The starting design is a 118-residue nanobody directed at the U6 snRNA-associated Sm-like protein LSm6 from Colletotrichum, and it has no reliably modelled position on that target. All structures and binding changes described here are computed predictions, not experimental observations.

Target sequence: MENGNISQGEGKDPSSFLSDIIGNPVTVKLNSGVVYKGELQSVDGYMNIALEKTEEYVNGVKRRAYGDAFVRGNNVMYISADS

Starting nanobody: QVQLVESGGGLVQAGGSLRLSCVVSGSPSNVDYMGWYRQAPGKQRELVAAIFSNGIPLYVDSVKGRFTISKDNAKKTVYLQMNSLKPEDTADYFCNLNSKGRRPLSVWGQGTQVTVSS

Residues are numbered sequentially along each chain, not by an antibody scheme. Each round mutates the nanobody's parent sequence, meaning the best design up to that point.

Round 1 changes tyrosine 33 to arginine in CDR1, with serine 53 to aspartate and asparagine 54 to arginine in CDR2. These mutations make the predicted binding worse. All three introduce charge, but neither design has a dependable placement, so contacts cannot explain the decline. The starting design remains the parent.

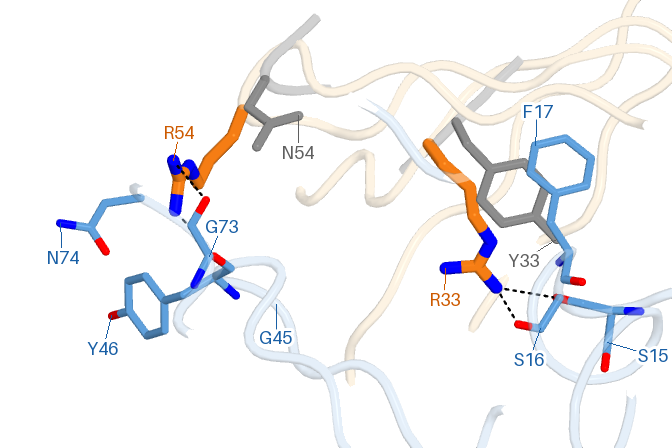
Tyrosine 33 to arginine and asparagine 54 to arginine near target Ser16, Phe17, Tyr46 and Asn74, with old side chains gray, new ones orange and target residues blue. Here and below, any dashes link polar atoms that lie close in one sampled model; the description keeps to bonds found in a majority of the models.

Round 2 combines isoleucine 56 to tyrosine and tyrosine 59 to leucine in CDR2 with serine 106 to isoleucine in CDR3. The likely result is worse binding. The complex is still too uncertain to suggest a cause, and the mutations are dropped.

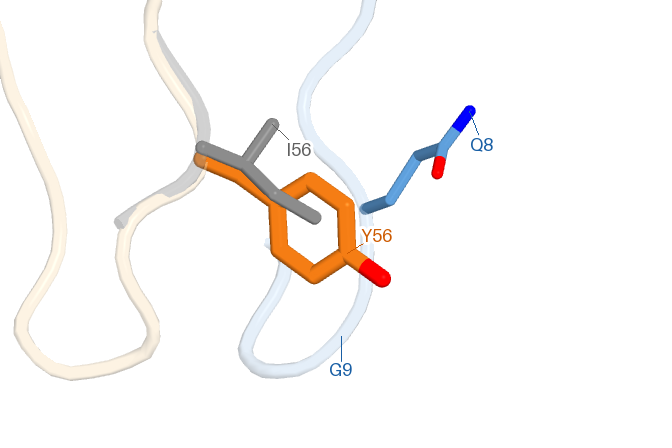
Isoleucine 56 to tyrosine near target Gln8 and Gly9, with the old binder laid onto the new pose.

Round 3 changes leucine 58 to phenylalanine, proline 104 to isoleucine and serine 106 to asparagine. In this variant, predicted binding is stronger than in the parent, and a defined complex emerges. Phe58 in CDR2 lies against the target's Phe17, Ile21, Ile79, Ser80 and Ala81, a mostly nonpolar surface suited to a hydrophobic side chain. In CDR3, Asn106 rests on the target's Pro14, while Ile104 makes no lasting contact. The gain cannot be assigned to any one mutation, and all three enter the parent sequence.

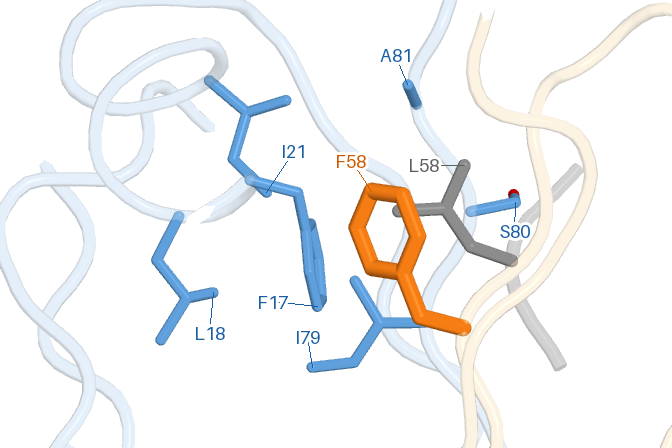
Leucine 58 to phenylalanine with target Phe17, Leu18, Ile21, Ile79, Ser80 and Ala81.

Round 4 changes only tyrosine 59 to leucine. On this prediction, binding would be much weaker. In the parent, Tyr59 leans on the target's Tyr78 and forms backbone-to-backbone hydrogen bonds with Ile79 and Ala81, pairing CDR2 with a target strand. Leucine has the same backbone groups, yet the variant cannot be placed reliably. The aromatic side chain may help hold the pairing in position, and it is retained.

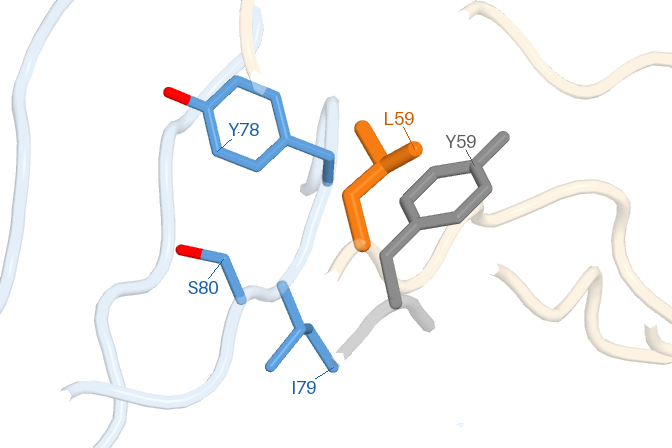
Tyrosine 59 to leucine with target Tyr78, Ile79 and Ser80.

Round 5 changes tyrosine 59 to aspartate, and the target is expected to find this binder a far looser partner. The defined complex is again lost. Aspartate is short, charged and poorly suited to strands, so it probably supports neither the contact with the target's Tyr78 nor the backbone pairing. The parent is unchanged.

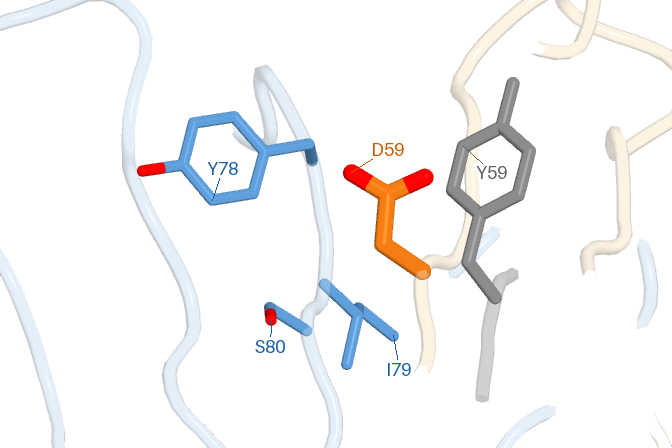
Tyrosine 59 to aspartate with target Tyr78, Ile79 and Ser80.

Round 6 introduces asparagine 54 to histidine, phenylalanine 58 to asparagine and tyrosine 59 to lysine. Together they make the modelled binding far worse. The parent's Asn54 hydrogen-bonds to the backbone of the target's Tyr46, while Phe58 and Tyr59 cover the nonpolar patch and the strand. None of these contacts can be confirmed in the variant, which is discarded. Replacing both rings with polar groups is a plausible cause.

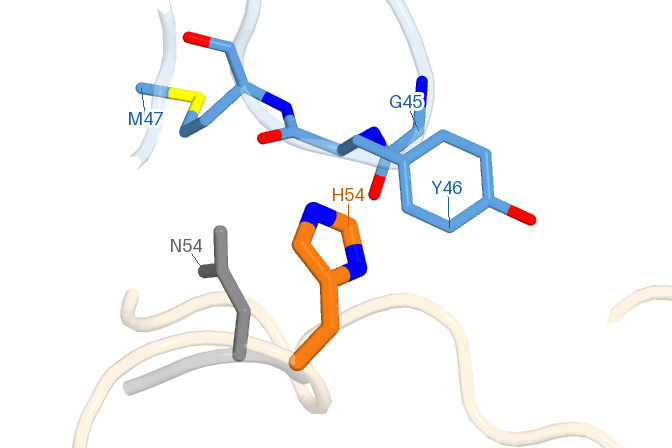
Asparagine 54 to histidine near target Gly45, Tyr46 and Met47, with the variant laid onto the earlier design's pose.

Round 7 changes phenylalanine 52 to arginine, serine 53 to glycine and tyrosine 59 to tryptophan. Much worse binding is the likely outcome, and the variant has no settled position. The parent's Phe52 sits against the target's Phe17, Leu18 and Met47, where a charge would probably be costly, whereas Ser53 only grazes Gly45. With those changes alongside it, tryptophan cannot be judged as an aromatic substitute for Tyr59. The parent stands.

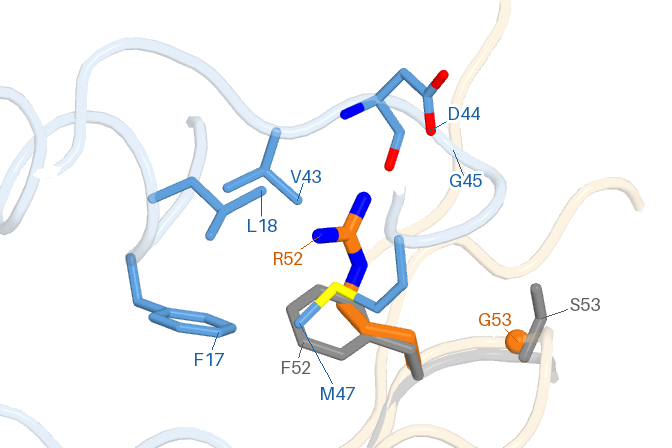
Phenylalanine 52 to arginine and serine 53 to glycine near target Phe17, Leu18, Gly45 and Met47, with the variant laid onto the earlier design's pose.

Round 8 combines tyrosine 33 to valine, isoleucine 56 to histidine and phenylalanine 58 to glutamine. Computed binding is far weaker in this variant than in the parent. Tyr33 normally contacts the target's Ser16 and Phe17 and hydrogen-bonds to the Phe17 backbone, which valine's side chain cannot do. Ile56 normally meets the target's Met47, Gly73 and Val76. Making positions 56 and 58 polar probably adds to the loss of a defined complex, and none of the mutations is kept.

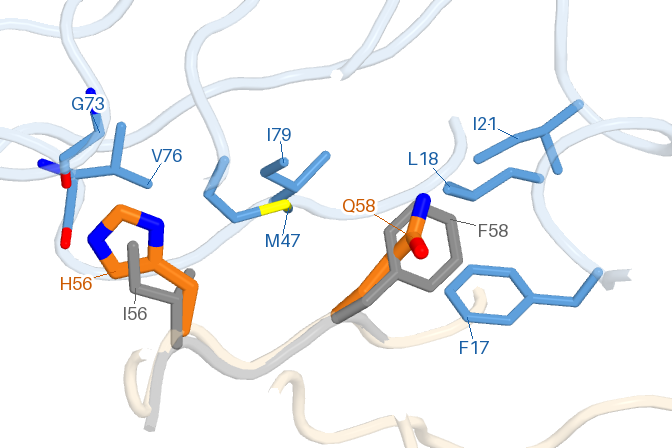
Phenylalanine 58 to glutamine and isoleucine 56 to histidine near target Phe17, Ile21, Met47, Val76 and Ile79, with the variant laid onto the earlier design's pose.

Round 9 changes only isoleucine 56 to leucine, which on this prediction would weaken binding greatly. The two residues match in size and are both hydrophobic, yet the fit against the target's Met47, Gly73 and Val76 gives way to an uncertain placement. Shape therefore seems to matter. Isoleucine branches at its beta carbon, next to the backbone, which favors an extended chain and may fit this surface better. Ile56 stays.

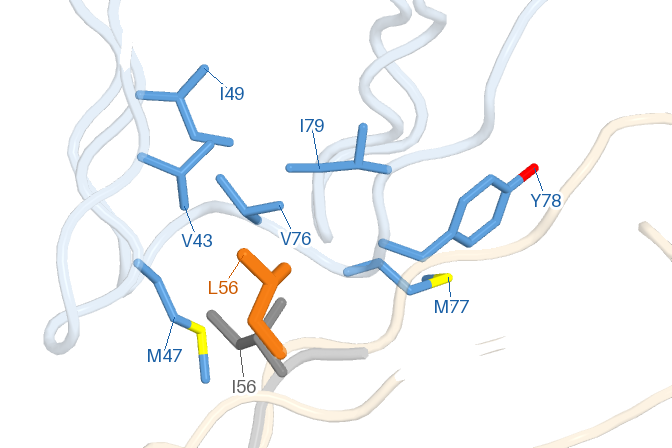
Isoleucine 56 to leucine with target Met47, Ile49, Val76 and Ile79.

Round 10 changes tyrosine 33 to arginine, tyrosine 59 to arginine and asparagine 98 to serine. The target is predicted to find this a much looser partner, with no dependable arrangement between the two. Asn98 in CDR3 only brushes the target's Pro14 in the parent, so the likelier cause is the exchange of both interface tyrosines for flexible, charged side chains. The mutations are dropped.

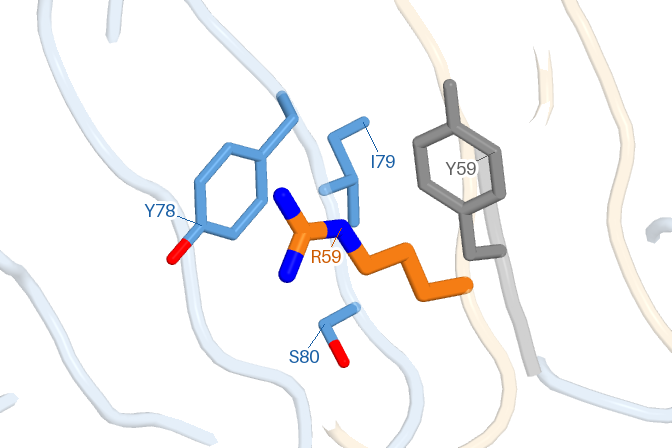
Tyrosine 59 to arginine with target Tyr78, Ile79 and Ser80.

Round 11 introduces proline 57 to phenylalanine, tyrosine 59 to lysine and asparagine 98 to serine. These make predicted binding far worse and leave the complex undefined. The parent's Pro57 touches the target's Tyr78 and shares a backbone hydrogen bond with Ile79. Since losing Tyr59 is enough to disrupt the model in rounds 4 and 5, the result says little about phenylalanine at 57. The parent is retained.

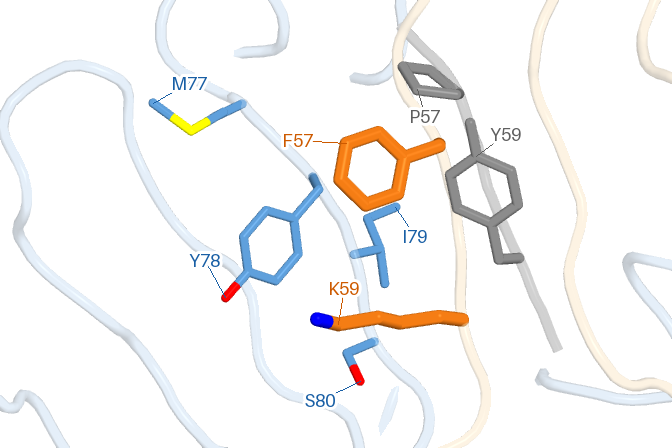
Tyrosine 59 to lysine and proline 57 to phenylalanine with target Met77, Tyr78, Ile79 and Ser80.

Round 12 changes tyrosine 33 to serine, isoleucine 56 to asparagine and proline 57 to methionine. Binding is likely to be worse, and the variant cannot be positioned with confidence. Serine is probably too short to reach the target's Ser16 and Phe17 as tyrosine does, and asparagine offers a polar amide to its nonpolar Met47 and Val76. The effect of methionine cannot be separated from these, and the set is discarded.

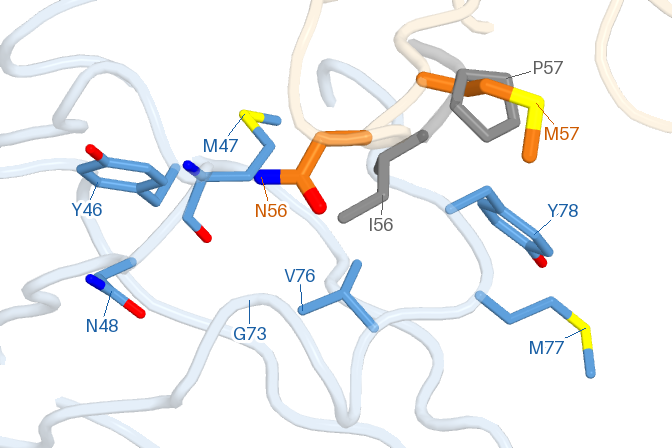
Isoleucine 56 to asparagine and proline 57 to methionine near target Met47, Val76, Met77 and Tyr78, with the variant laid onto the earlier design's pose.

Round 13 combines isoleucine 56 to valine, tyrosine 59 to leucine and asparagine 106 to histidine. The variant's predicted binding is much weaker than the parent's. Without a reliable complex, it is unclear whether Val56 still meets the target's Met47 and Val76, or His106 its Pro14. Leucine at 59 causes a large loss by itself and could account for this one. The parent is unchanged.

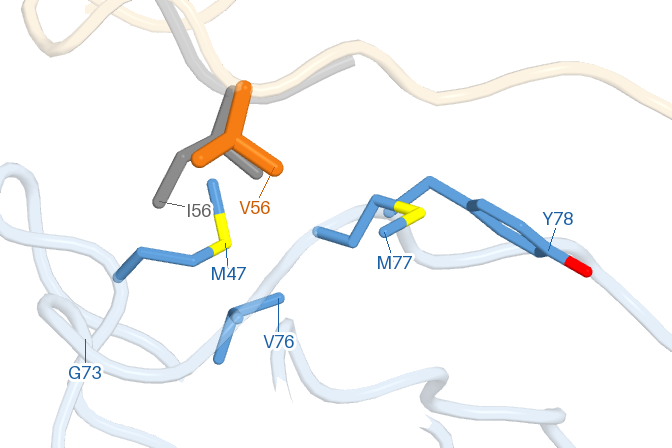
Isoleucine 56 to valine with target Met47, Gly73 and Val76.

Round 14 changes only proline 57 to methionine. On this prediction, binding would be stronger. Met57 keeps the backbone hydrogen bond to the target's Ile79 and adds one to Met77. Proline has no backbone NH to donate, so replacing it plausibly lets the strand pairing extend. The binder also shifts: Phe58 reaches the target's Leu18 and Tyr59 gains a backbone hydrogen bond to Ser80. The binder's Lys64 loses its hydrogen bond to Ser80 and approaches the like-charged target Lys37, but the net change is favorable. Met57 joins the parent sequence.

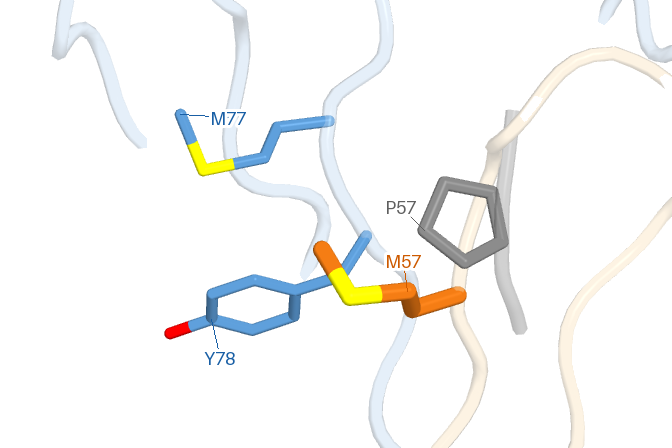
Proline 57 to methionine with target Met77 and Tyr78.

Round 15 changes phenylalanine 52 to methionine, and the target is expected to find the binder a far looser partner. The parent's ring lies on the target's Phe17, Leu18 and Met47, whereas the variant has no defined placement. Methionine is also hydrophobic, so the site appears to need the broad, rigid surface of phenylalanine, which is kept.

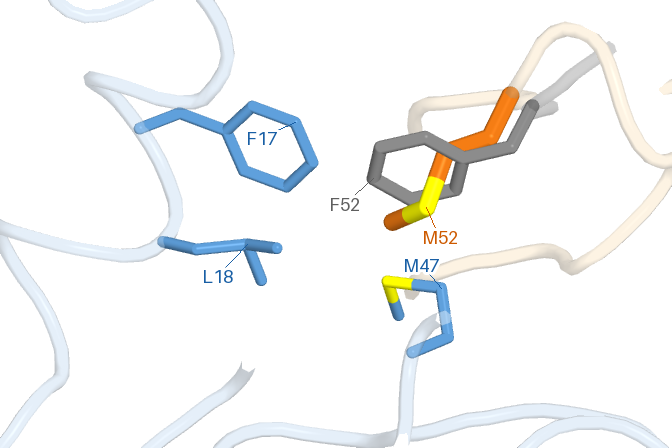
Phenylalanine 52 to methionine with target Phe17, Leu18 and Met47.

Round 16 introduces asparagine 54 to glycine, isoleucine 56 to tyrosine and serine 99 to proline. They make computed binding far worse and the complex uncertain. In the parent, Asn54 now only skims the target's Tyr46 and Met47, and Ser99 its Pro14. Tyrosine may be too bulky where Ile56 meets Met47 and Val76, although glycine and proline could also alter the binder's loops. None is carried forward.

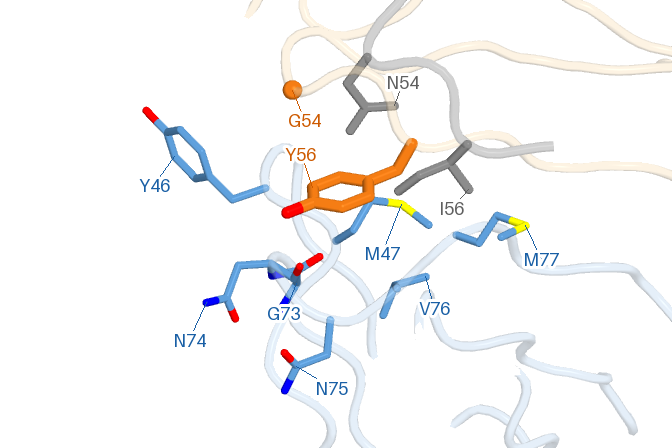
Isoleucine 56 to tyrosine and asparagine 54 to glycine with target Tyr46, Met47, Gly73 and Val76.

Round 17 changes asparagine 54 to threonine, isoleucine 56 to valine and phenylalanine 58 to leucine. Predicted binding is far stronger in this variant than in the parent. Thr54 lightly touches the target's Met47, and Val56, beta-branched like isoleucine, keeps the contacts with Met47 and Val76. Leu58, a return to the starting residue, retains the target's Phe17, Leu18 and Ile79 and trades Ile21 and Ala81 for Pro14.

The binder moves as well. Its Tyr33, Ala50 and Phe52 leave the target's Phe17, Tyr33 settles on Pro14, and framework Tyr37 contacts the target's Gly11 and hydrogen-bonds to the Lys12 backbone. Smaller side chains at 56 and 58 may permit this reseating, but no mutation is isolated. All three are carried forward.

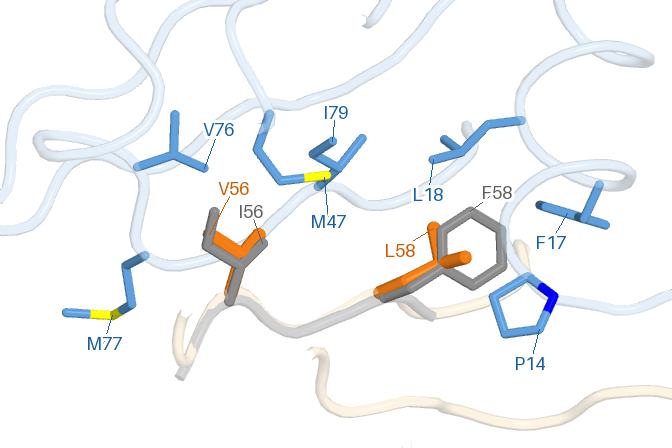
Phenylalanine 58 to leucine and isoleucine 56 to valine near target Pro14, Phe17, Leu18, Met47, Val76 and Ile79, with the old binder laid onto the new pose.

Round 18 changes aspartate 32 to glutamate in CDR1, which on this prediction would make binding weaker. Asp32 has no persistent target contact, while the longer Glu32 just reaches the target's Ser15, and Val56 gains a contact with Ile79. These contacts do not explain the decline, and the mutation is dropped.

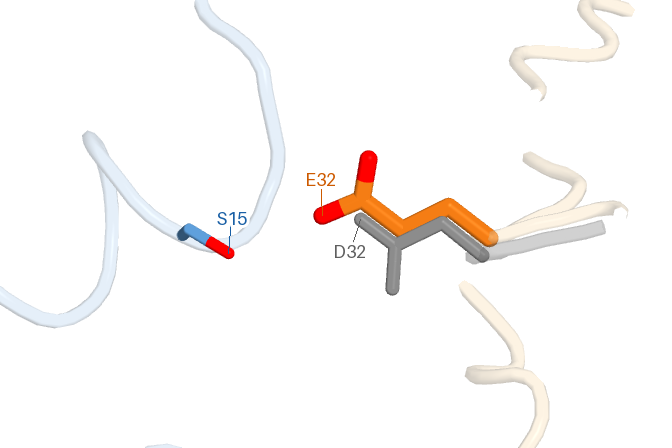
Aspartate 32 to glutamate with target Ser15.

The best design overall is the one from round 17. It differs from the start at Thr54, Val56, Met57, Ile104 and Asn106, has a confidently modelled interface, and is predicted to bind far better.

Final nanobody: QVQLVESGGGLVQAGGSLRLSCVVSGSPSNVDYMGWYRQAPGKQRELVAAIFSTGVMLYVDSVKGRFTISKDNAKKTVYLQMNSLKPEDTADYFCNLNSKGRRILNVWGQGTQVTVSS

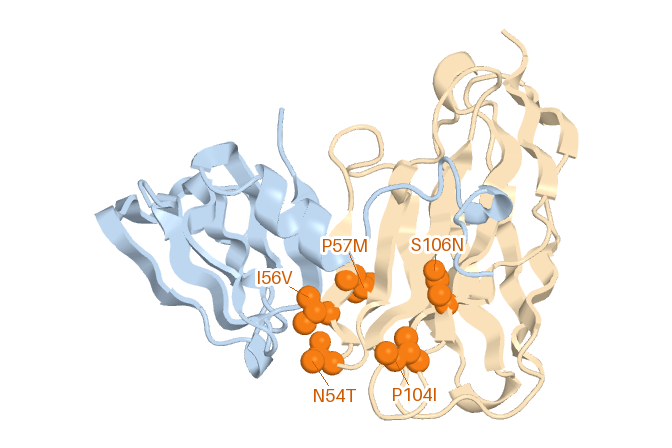
The whole final complex, with the target pale blue, the binder pale orange and the side chains that differ from the start as orange spheres.

For this target, the predictions favor a CDR2 that pairs backbone to backbone with the strand from Met77 to Ala81. Binder position 57 does better with methionine than proline, probably because it frees a backbone NH. Position 59 favors tyrosine against the target's Tyr78 and Ser80, and every variant replacing it scores worse.

Beside the strand, the target's Pro14, Phe17, Leu18, Met47, Val76 and Ile79 call for hydrophobic side chains of particular shapes. The models favor phenylalanine at binder position 52, beta-branched valine or isoleucine at 56, and leucine or phenylalanine at 58, with valine and leucine in the best combination. The binder's Tyr33, Leu47, Ala50 and Val60 add cover around the target's Pro14 and Phe17.

Framework residues complete the modelled interface, though none is varied here. The binder's Tyr37, Arg45 and Trp108 engage the target loop from Gly9 to Lys12. Asp61 hydrogen-bonds to the target's Ser83, and Lys64 hydrogen-bonds to its Thr27 and forms a salt bridge with its Asp82.

The predictions argue against even mild-looking substitutions such as methionine at 52, leucine at 56 or 59, and glutamate at 32. They also disfavor replacing Tyr33 or placing polar or charged side chains at 52, 56 and 58, although that evidence comes only from combined mutations.